# Mutating a minibinder against a glutathione-dependent peroxiredoxin

The target was a glutathione-dependent peroxiredoxin from Alphaproteobacteria.

Target sequence: MVEIIKAGDSLPDVAVKAIVKDEIKDIKLSLLFADHSLMHPKNKKIVLFSVPGAFTPTCSAKHLPGFLTYASAFKEKKIDDIVCLSVNDPFVMKAWCDANKAGNDIIFIADGNATLSKSIGLTFDGSMYSLGERSQRFAMVLDGLKVEKLFVEKPGVFDVSSAQKVLASLV

Starting binder sequence: GYESLFDKLNALASRVYDEAEEKGLSRKEAYAAVAKEVKKLKESDEFTDEDREDYKALLGDDAENNPDKLATFLAAQ

Computed backbone of the complex, before any changes:
């Protein structure tokens, strides 16, 4: 039984497949979530949201479009990057990114083996619907790898993890 | 597409979970409450013929008779 991550905890520094400005990269989270343009790398302020799957109804119709709509507002609140996490392979995630024209606004993490999602205890077993293991729907505010805020949805609910709700929390 | 069905199911689940939390219900009781309200929704005028066809295709005829199975589907969206 994996313990559920909470505010104050840190994400594990695992290597991930990420889509960054339309390119697939293999990168450690600590490097992805830090600004290396300075003499001393500086942690980025990140808003991460996780969806049960690319191309699924609520993810495509509401969750991702919300973060695209509010992308400029997040930058005004000093958020360095918006990150979308899903248990999908990098080819599916790239296709979903392209379909939504999201490559300039959102970094996508293809957690295809569910390694990151499992390590933080935020998965569910979708086997009965031929989905396999998937991430739950949630959002986080991160300072580098450190979780500052966590918003986890109950099954079938889309509310606390929306872009609008997360943005409001940054006041 | 499936947007109508999922909008109705999402709104229903959100309302039922809020009520369950106010009453101090367990997770198991909350899932049962959602399943009960889905049965009512399926019988209501709000549920269109397209909603019925989409529900059957995605969840089958009787998902609401198994609260855990229904909760798993709702989580997958």
């Amino acid at each position: 039984m994996v313990e559920i991550i909470k505010a104050g905890d840190s994400l594990p520094d695992v290597a991930v497949k990420a889509i960054v400005k339309d390119e697939i990269k293999d990168i450690k989270l600590s490097l992805l979530f830090a600004d290396h343009s300075l003499m001393h790398p500086k942690n980025k302020k990140i808003v991460l949201f996780s969806v049960p799957g690319a191309f699924t109804p609520t993810c495509s119709a509401k969750h991702l479009p919300g973060f695209l709509t509010y992308a400029s507002a997040f930058k005004e609140k000093k958020i360095d990057d918006i990150v979308c996490l899903s248990v999908n392979d990098p080819f599916v995630m790239k296709a979903w990114c392209d379909a939504n024209k999201a490559g300039n606004d959102i970094i996508f993490i293809a957690d295809g083996n569910a390694t990151l999602s499992k390590s933080i205890g935020l998965t569910f077993d979708g086997s009965m619907y031929s989905l396999g293991e998937r991430s739950q729907r949630f959002a986080m505010v991160l300072d580098g790898l450190k979780v500052e805020k966590l918003f986890v949805e109950k099954p079938g609910v889309f509310d606390v993890s929306s872009a609008q709700k997360v943005l409001a929390s940054l006041v | 597409g499936y947007e109508s069905l999922f909008d109705k199911l999402n709104a229903l689940a959100s309302r039922v979970y809020d009520e369950a939390e106010e009453k101090g219900l367990s997770r198991k009781e909350a899932y049962a409450a959602v399943a009960k309200e889905v049965k009512k929704l399926k019988e209501s005028d709000e549920f269109t013929d397209e909603d019925r066809e989409d529900y059957k295709a995605l969840l089958g005829d009787d998902a609401e008779n198994n609260p855990d199975k229904l909760a798993t589907f709702l989580a997958a969206q």

All structures and changes in binding described here were computed predictions, and none was checked by experiment.

## 1. E21K/L58I

The first mutant, E21K/L58I, came out behind the starting design in the prediction. Binder E21, on helix 1, had formed a salt bridge with target K154, while L58, on helix 3, had only grazed target Y129. The mutant could not be placed reliably on the target, so its contacts were unknown. Putting a lysine opposite another lysine was the likelier problem, although neither mutation was tested alone. The starting sequence remained the working design.

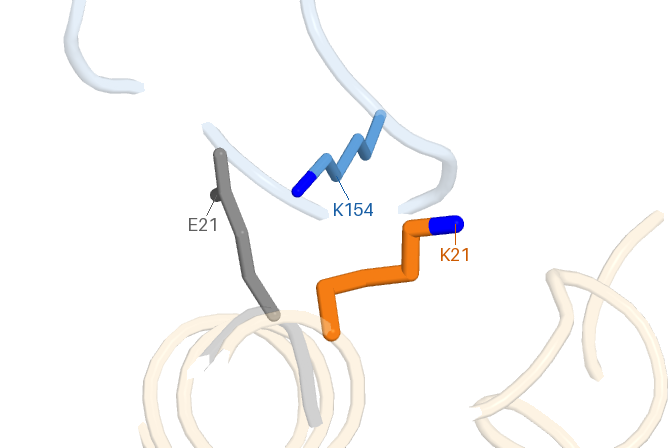
E21K is overlaid on the earlier design's pose beside target K154, with the old side chain gray, the new one orange and the target blue. The close-ups each come from a single predicted structure, whose polar contacts are dashed; the description keeps to bonds found in a majority of the models.

## 2. F73W/L74I

F73W/L74I, both on helix 4, also finished behind in the prediction and was dropped. Binder F73 had rested against target Y129, and the backbone of L74 had hydrogen-bonded to that of target G156. Again, no dependable pose emerged. The larger indole may not have fitted, or the beta-branched isoleucine may have disturbed the helix, but there were no new contacts to check either idea against.

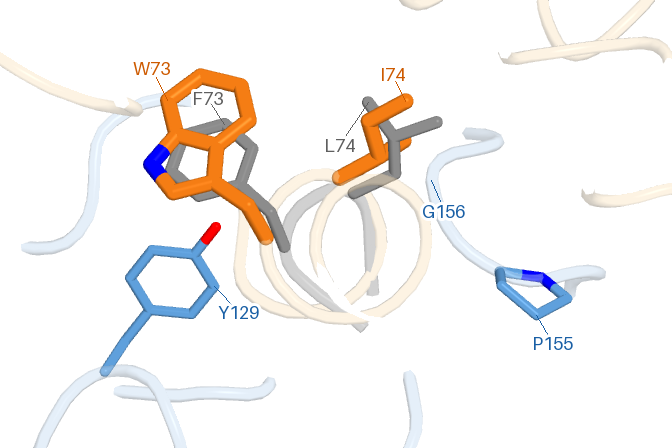
F73W and L74I are shown with target Y129, P155 and G156.

## 3. A71I

A71I, on helix 4, came out far ahead in the prediction. Alanine had hardly reached target P155, whereas isoleucine packed against it. On helix 1, binder N10 and Y17 gained hydrogen bonds to the target backbone at F158 and P155, respectively, while binder L74 lost its backbone bond to target G156.

A proline ring offers a nonpolar surface, and covering it with a larger aliphatic side chain plausibly seated the whole binder better. This mutant became the working design.

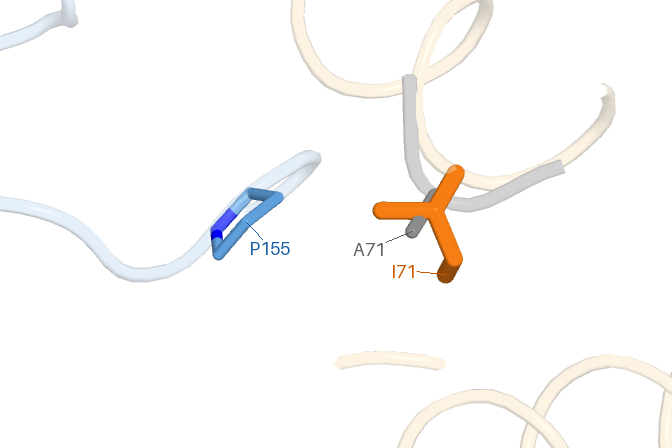
A71I is shown beside target P155.

## 4. I71F/F73T

The prediction put I71F/F73T far behind the working design, which was retained. Despite its size, phenylalanine at 71 made only glancing contact with target P155. Threonine at 73 still met target Y129, but binder K69 and T72 stopped packing against that tyrosine, and K69 lost its backbone hydrogen bond to it.

A flat, rigid ring may have fitted the proline less well than isoleucine, and the small threonine may have given Y129 less support. Either could have driven the loss.

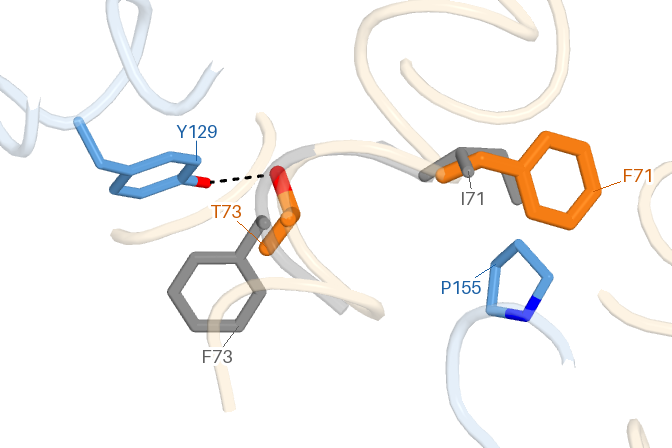
I71F and F73T appear with target Y129 and P155.

## 5. S14Y/Q77W

S14Y/Q77W fell behind in the prediction and was not kept. On helix 1, tyrosine preserved the serine's contact with target V157 and also reached D159. At the binder's C-terminus, the Q77 backbone had hydrogen-bonded to target T58, C59 and R137. W77 still bonded to T58 and R137 but lost C59, and it packed against target P57, which binder F6 no longer did.

The bulky indole may have displaced useful interactions, though a cost from S14Y could not be excluded.

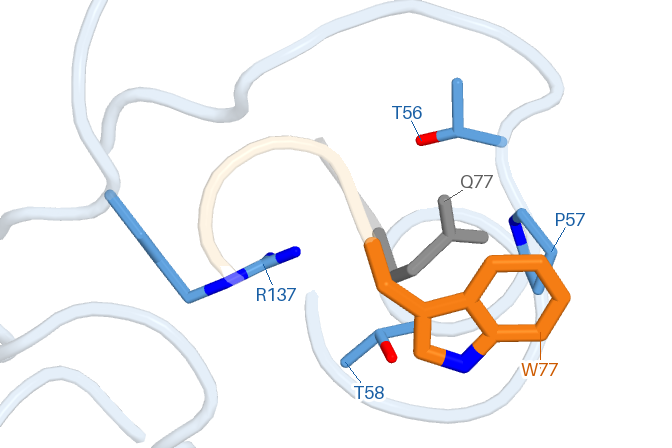
Q77W is shown among target T56, P57, T58 and R137.

## 6. L74M/A75M

With L74M/A75M, on helix 4, the binder moved far ahead in the prediction. L74 had only brushed target G156, but M74 packed against it. M75 lay against target F124 and P155, as the alanine had. Binder S14 lost its packing with target V157, as did binder K69 with target Y129.

Methionine is long, nonpolar and flexible, so it could plausibly reach the backbone exposed at a glycine or fill space between rings better than alanine. The gain belonged to the pair, and both mutations joined A71I in the working design.

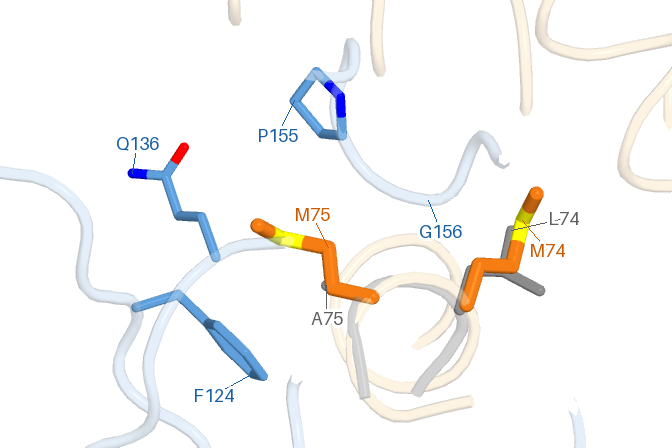
L74M and A75M are drawn with target F124, Q136, P155 and G156.

## 7. N10F

N10F, on helix 1, came out behind in the prediction, so the asparagine stayed. It had hydrogen-bonded to the backbone of target F158. Phenylalanine instead packed against target T58, G156 and F158, and binder S14 regained contact with target V157. The extra packing apparently did not compensate for leaving a polar backbone group without its partner.

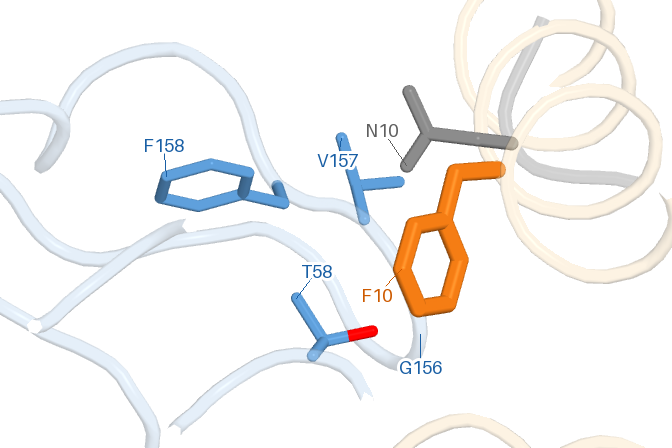
N10F is shown with target T58, G156, V157 and F158.

## 8. F6M/K69M

F6M/K69M ended about level with the working design in the prediction and was not adopted. On helix 1, M6 gave up the phenylalanine's contact with target P57, but binder Y2 moved onto that proline, perhaps compensating. On helix 4, M69 kept the lysine's packing with target M128 and its backbone hydrogen bond to target Y129, neither of which required a charge. Binder T72 lost contact with target M128, and binder Q77 its bond to target C59, without evident net cost.

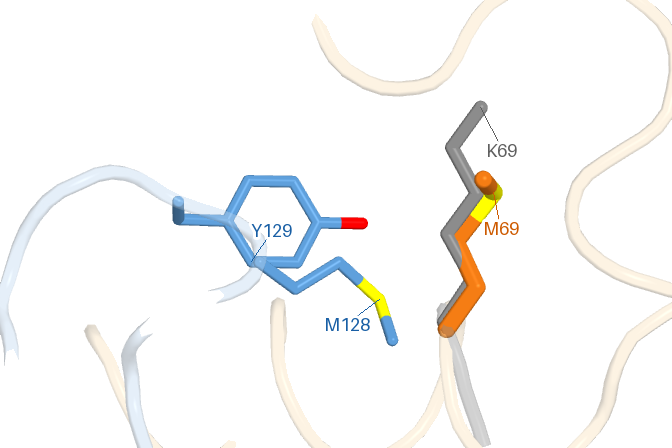
K69M is shown beside target M128 and Y129.

## 9. A13M/Y31E

The prediction showed essentially no change for A13M/Y31E, leaving the working design as it was. On helix 1, A13 had skimmed target V157, while M13 packed against target G156. On helix 2, glutamate surrendered most of the tyrosine's contact with target P155. Binder M75 also reached G156, and binder T72 left target M128. A gain and a loss may have cancelled, or both mutations may have mattered little.

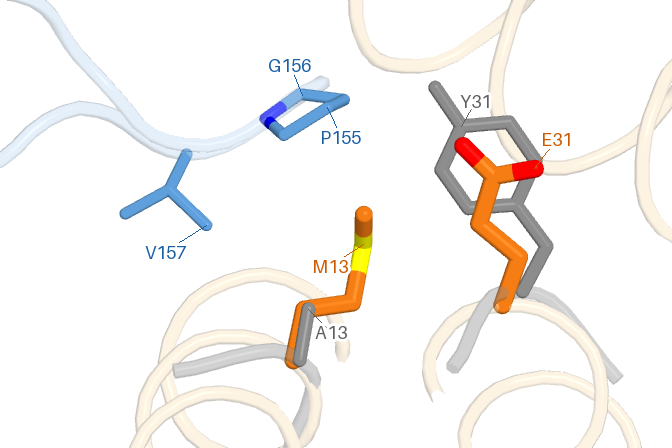
A13M and Y31E appear with target P155, G156 and V157.

## 10. G60P/K69M

G60P/K69M roughly tied in the prediction and was set aside. Binder G60, in a loop, had made no consistent contact, and proline only grazed target Y129. M69 again preserved the interactions with target M128 and Y129, while binder T72 gained packing with target F124. This further suggested that the charge at 69 was dispensable.

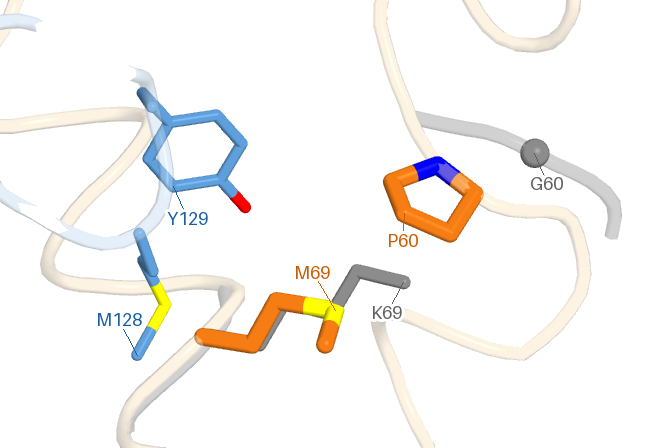
G60P and K69M are drawn with target M128 and Y129.

## 11. A13E

A13E landed behind in the prediction and was discarded. Glutamate packed against target G156 and V157, where alanine had made little contact, and binder K69 regained packing with target Y129. However, binder M74 lost its contact with G156. Partly burying a carboxylate without a positive partner is costly, which, along with that loss, might explain why glutamate fared poorly where methionine had seemed tolerated.

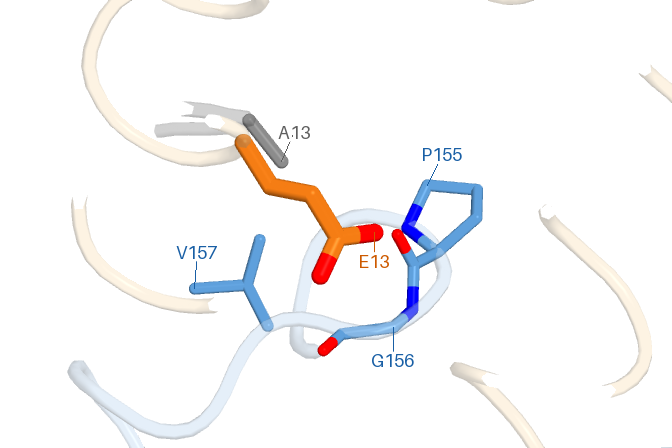
A13E is shown near target P155, G156 and V157.

## 12. D7E

D7E, on helix 1, came out about even in the prediction and was not carried forward. Both aspartate and glutamate formed a salt bridge with target K62, whose flexible side chain probably accommodated the extra length.

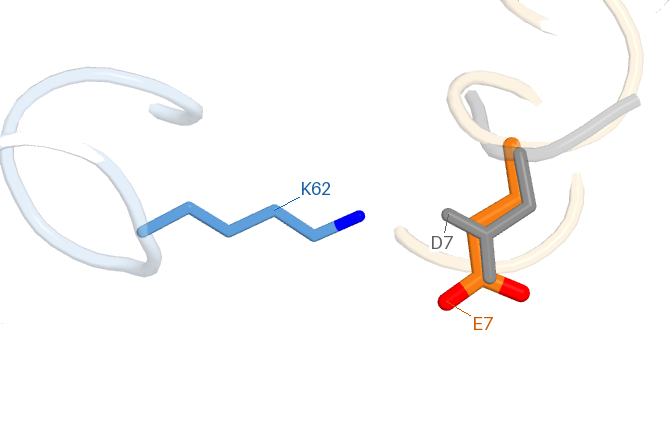
D7E is shown with target K62.

## 13. Y17R/D68L

Y17R/D68L left the binder far behind in the prediction and was rejected. Binder Y17 had packed against target K154, P155 and V157 and hydrogen-bonded to the P155 backbone. Arginine kept all but the V157 contact. On helix 4, L68 packed against target M128, which the aspartate had scarcely reached.

These modest contact changes did not explain so large a drop. Replacing an aromatic ring with a positive charge beside K154 was a plausible cause, but D68L could have contributed.

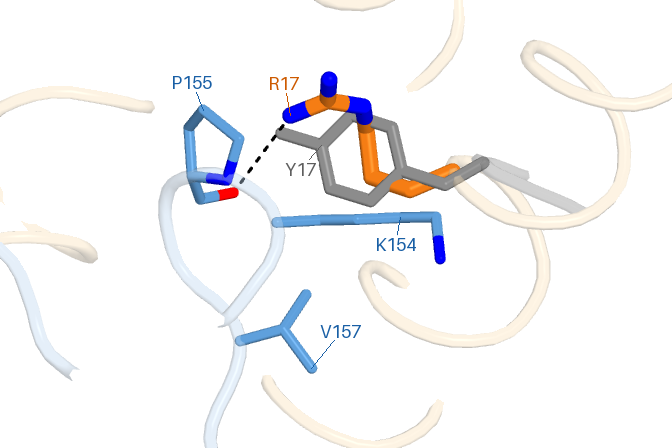
Y17R is shown with target K154, P155 and V157.

## 14. F6L

F6L was neither ahead nor behind in the prediction, so F6 stayed. Leucine maintained the packing against target P57, binder Y2 joined it there, and binder T72 lost contact with target M128. An aromatic ring at 6 therefore seemed unnecessary, at least with Y2 nearby.

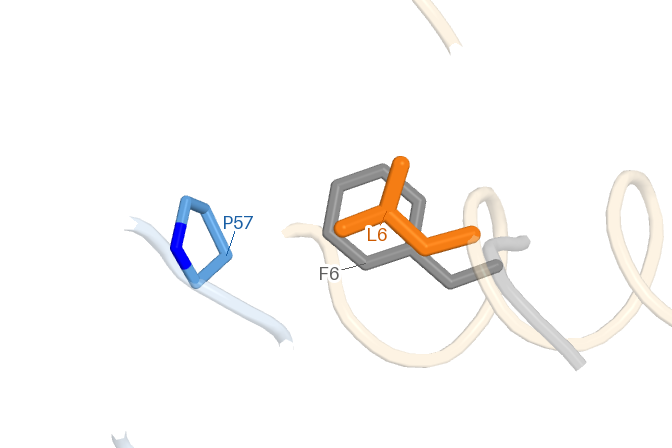
F6L is shown beside target P57.

## 15. R27E/D68K

R27E/D68K finished about level in the prediction and was not adopted. Binder position 27, on helix 2, had no lasting target contact with either side chain, and K68 lost the aspartate's faint contact with target M128. The charge reversals were probably tolerated because they lay at or beyond the edge of the interface.

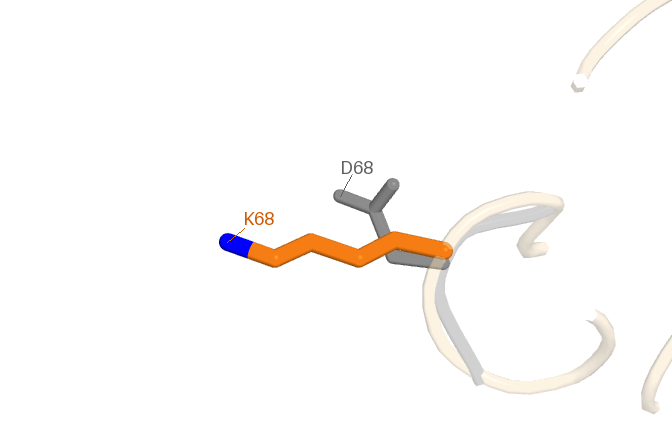
D68K is shown with no target residue near enough to draw.

## The best design and what the predictions favored

The best design carried A71I/L74M/A75M and came out far ahead of the start in the prediction, with a confidently modelled interface.

Final binder sequence: GYESLFDKLNALASRVYDEAEEKGLSRKEAYAAVAKEVKKLKESDEFTDEDREDYKALLGDDAENNPDKLITFMMAQ

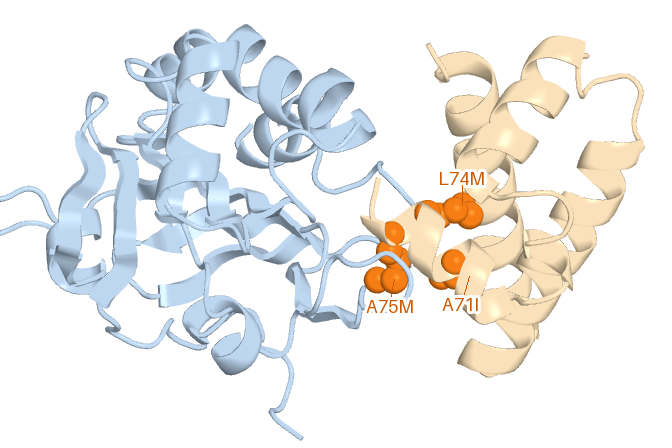
The final complex has the target in pale blue and the binder in pale orange, with side chains that differ from the start as orange spheres.

Above all, the predictions favored well-fitted nonpolar side chains on helix 4 against target F124, P155 and G156: isoleucine at 71 and the methionine pair at 74 and 75. Binder K69, T72 and F73 covered target M128 and Y129, while the Q77 backbone bonded to target T58, C59 and R137.

On helix 1, they favored keeping asparagine at 10 for the target's F158 backbone, tyrosine at 17 across target K154, P155 and V157, and an acid at 21 opposite K154. Either acid served at 7 opposite target K62, and phenylalanine or leucine served at 6 against target P57.

The predictions argued against phenylalanine at binder position 10 and glutamate at 13, even though both added packing. Less certainly, because the evidence came from paired mutations, they also argued against positive charges near target K154 and against larger aromatic side chains at binder positions 71, 73 and 77.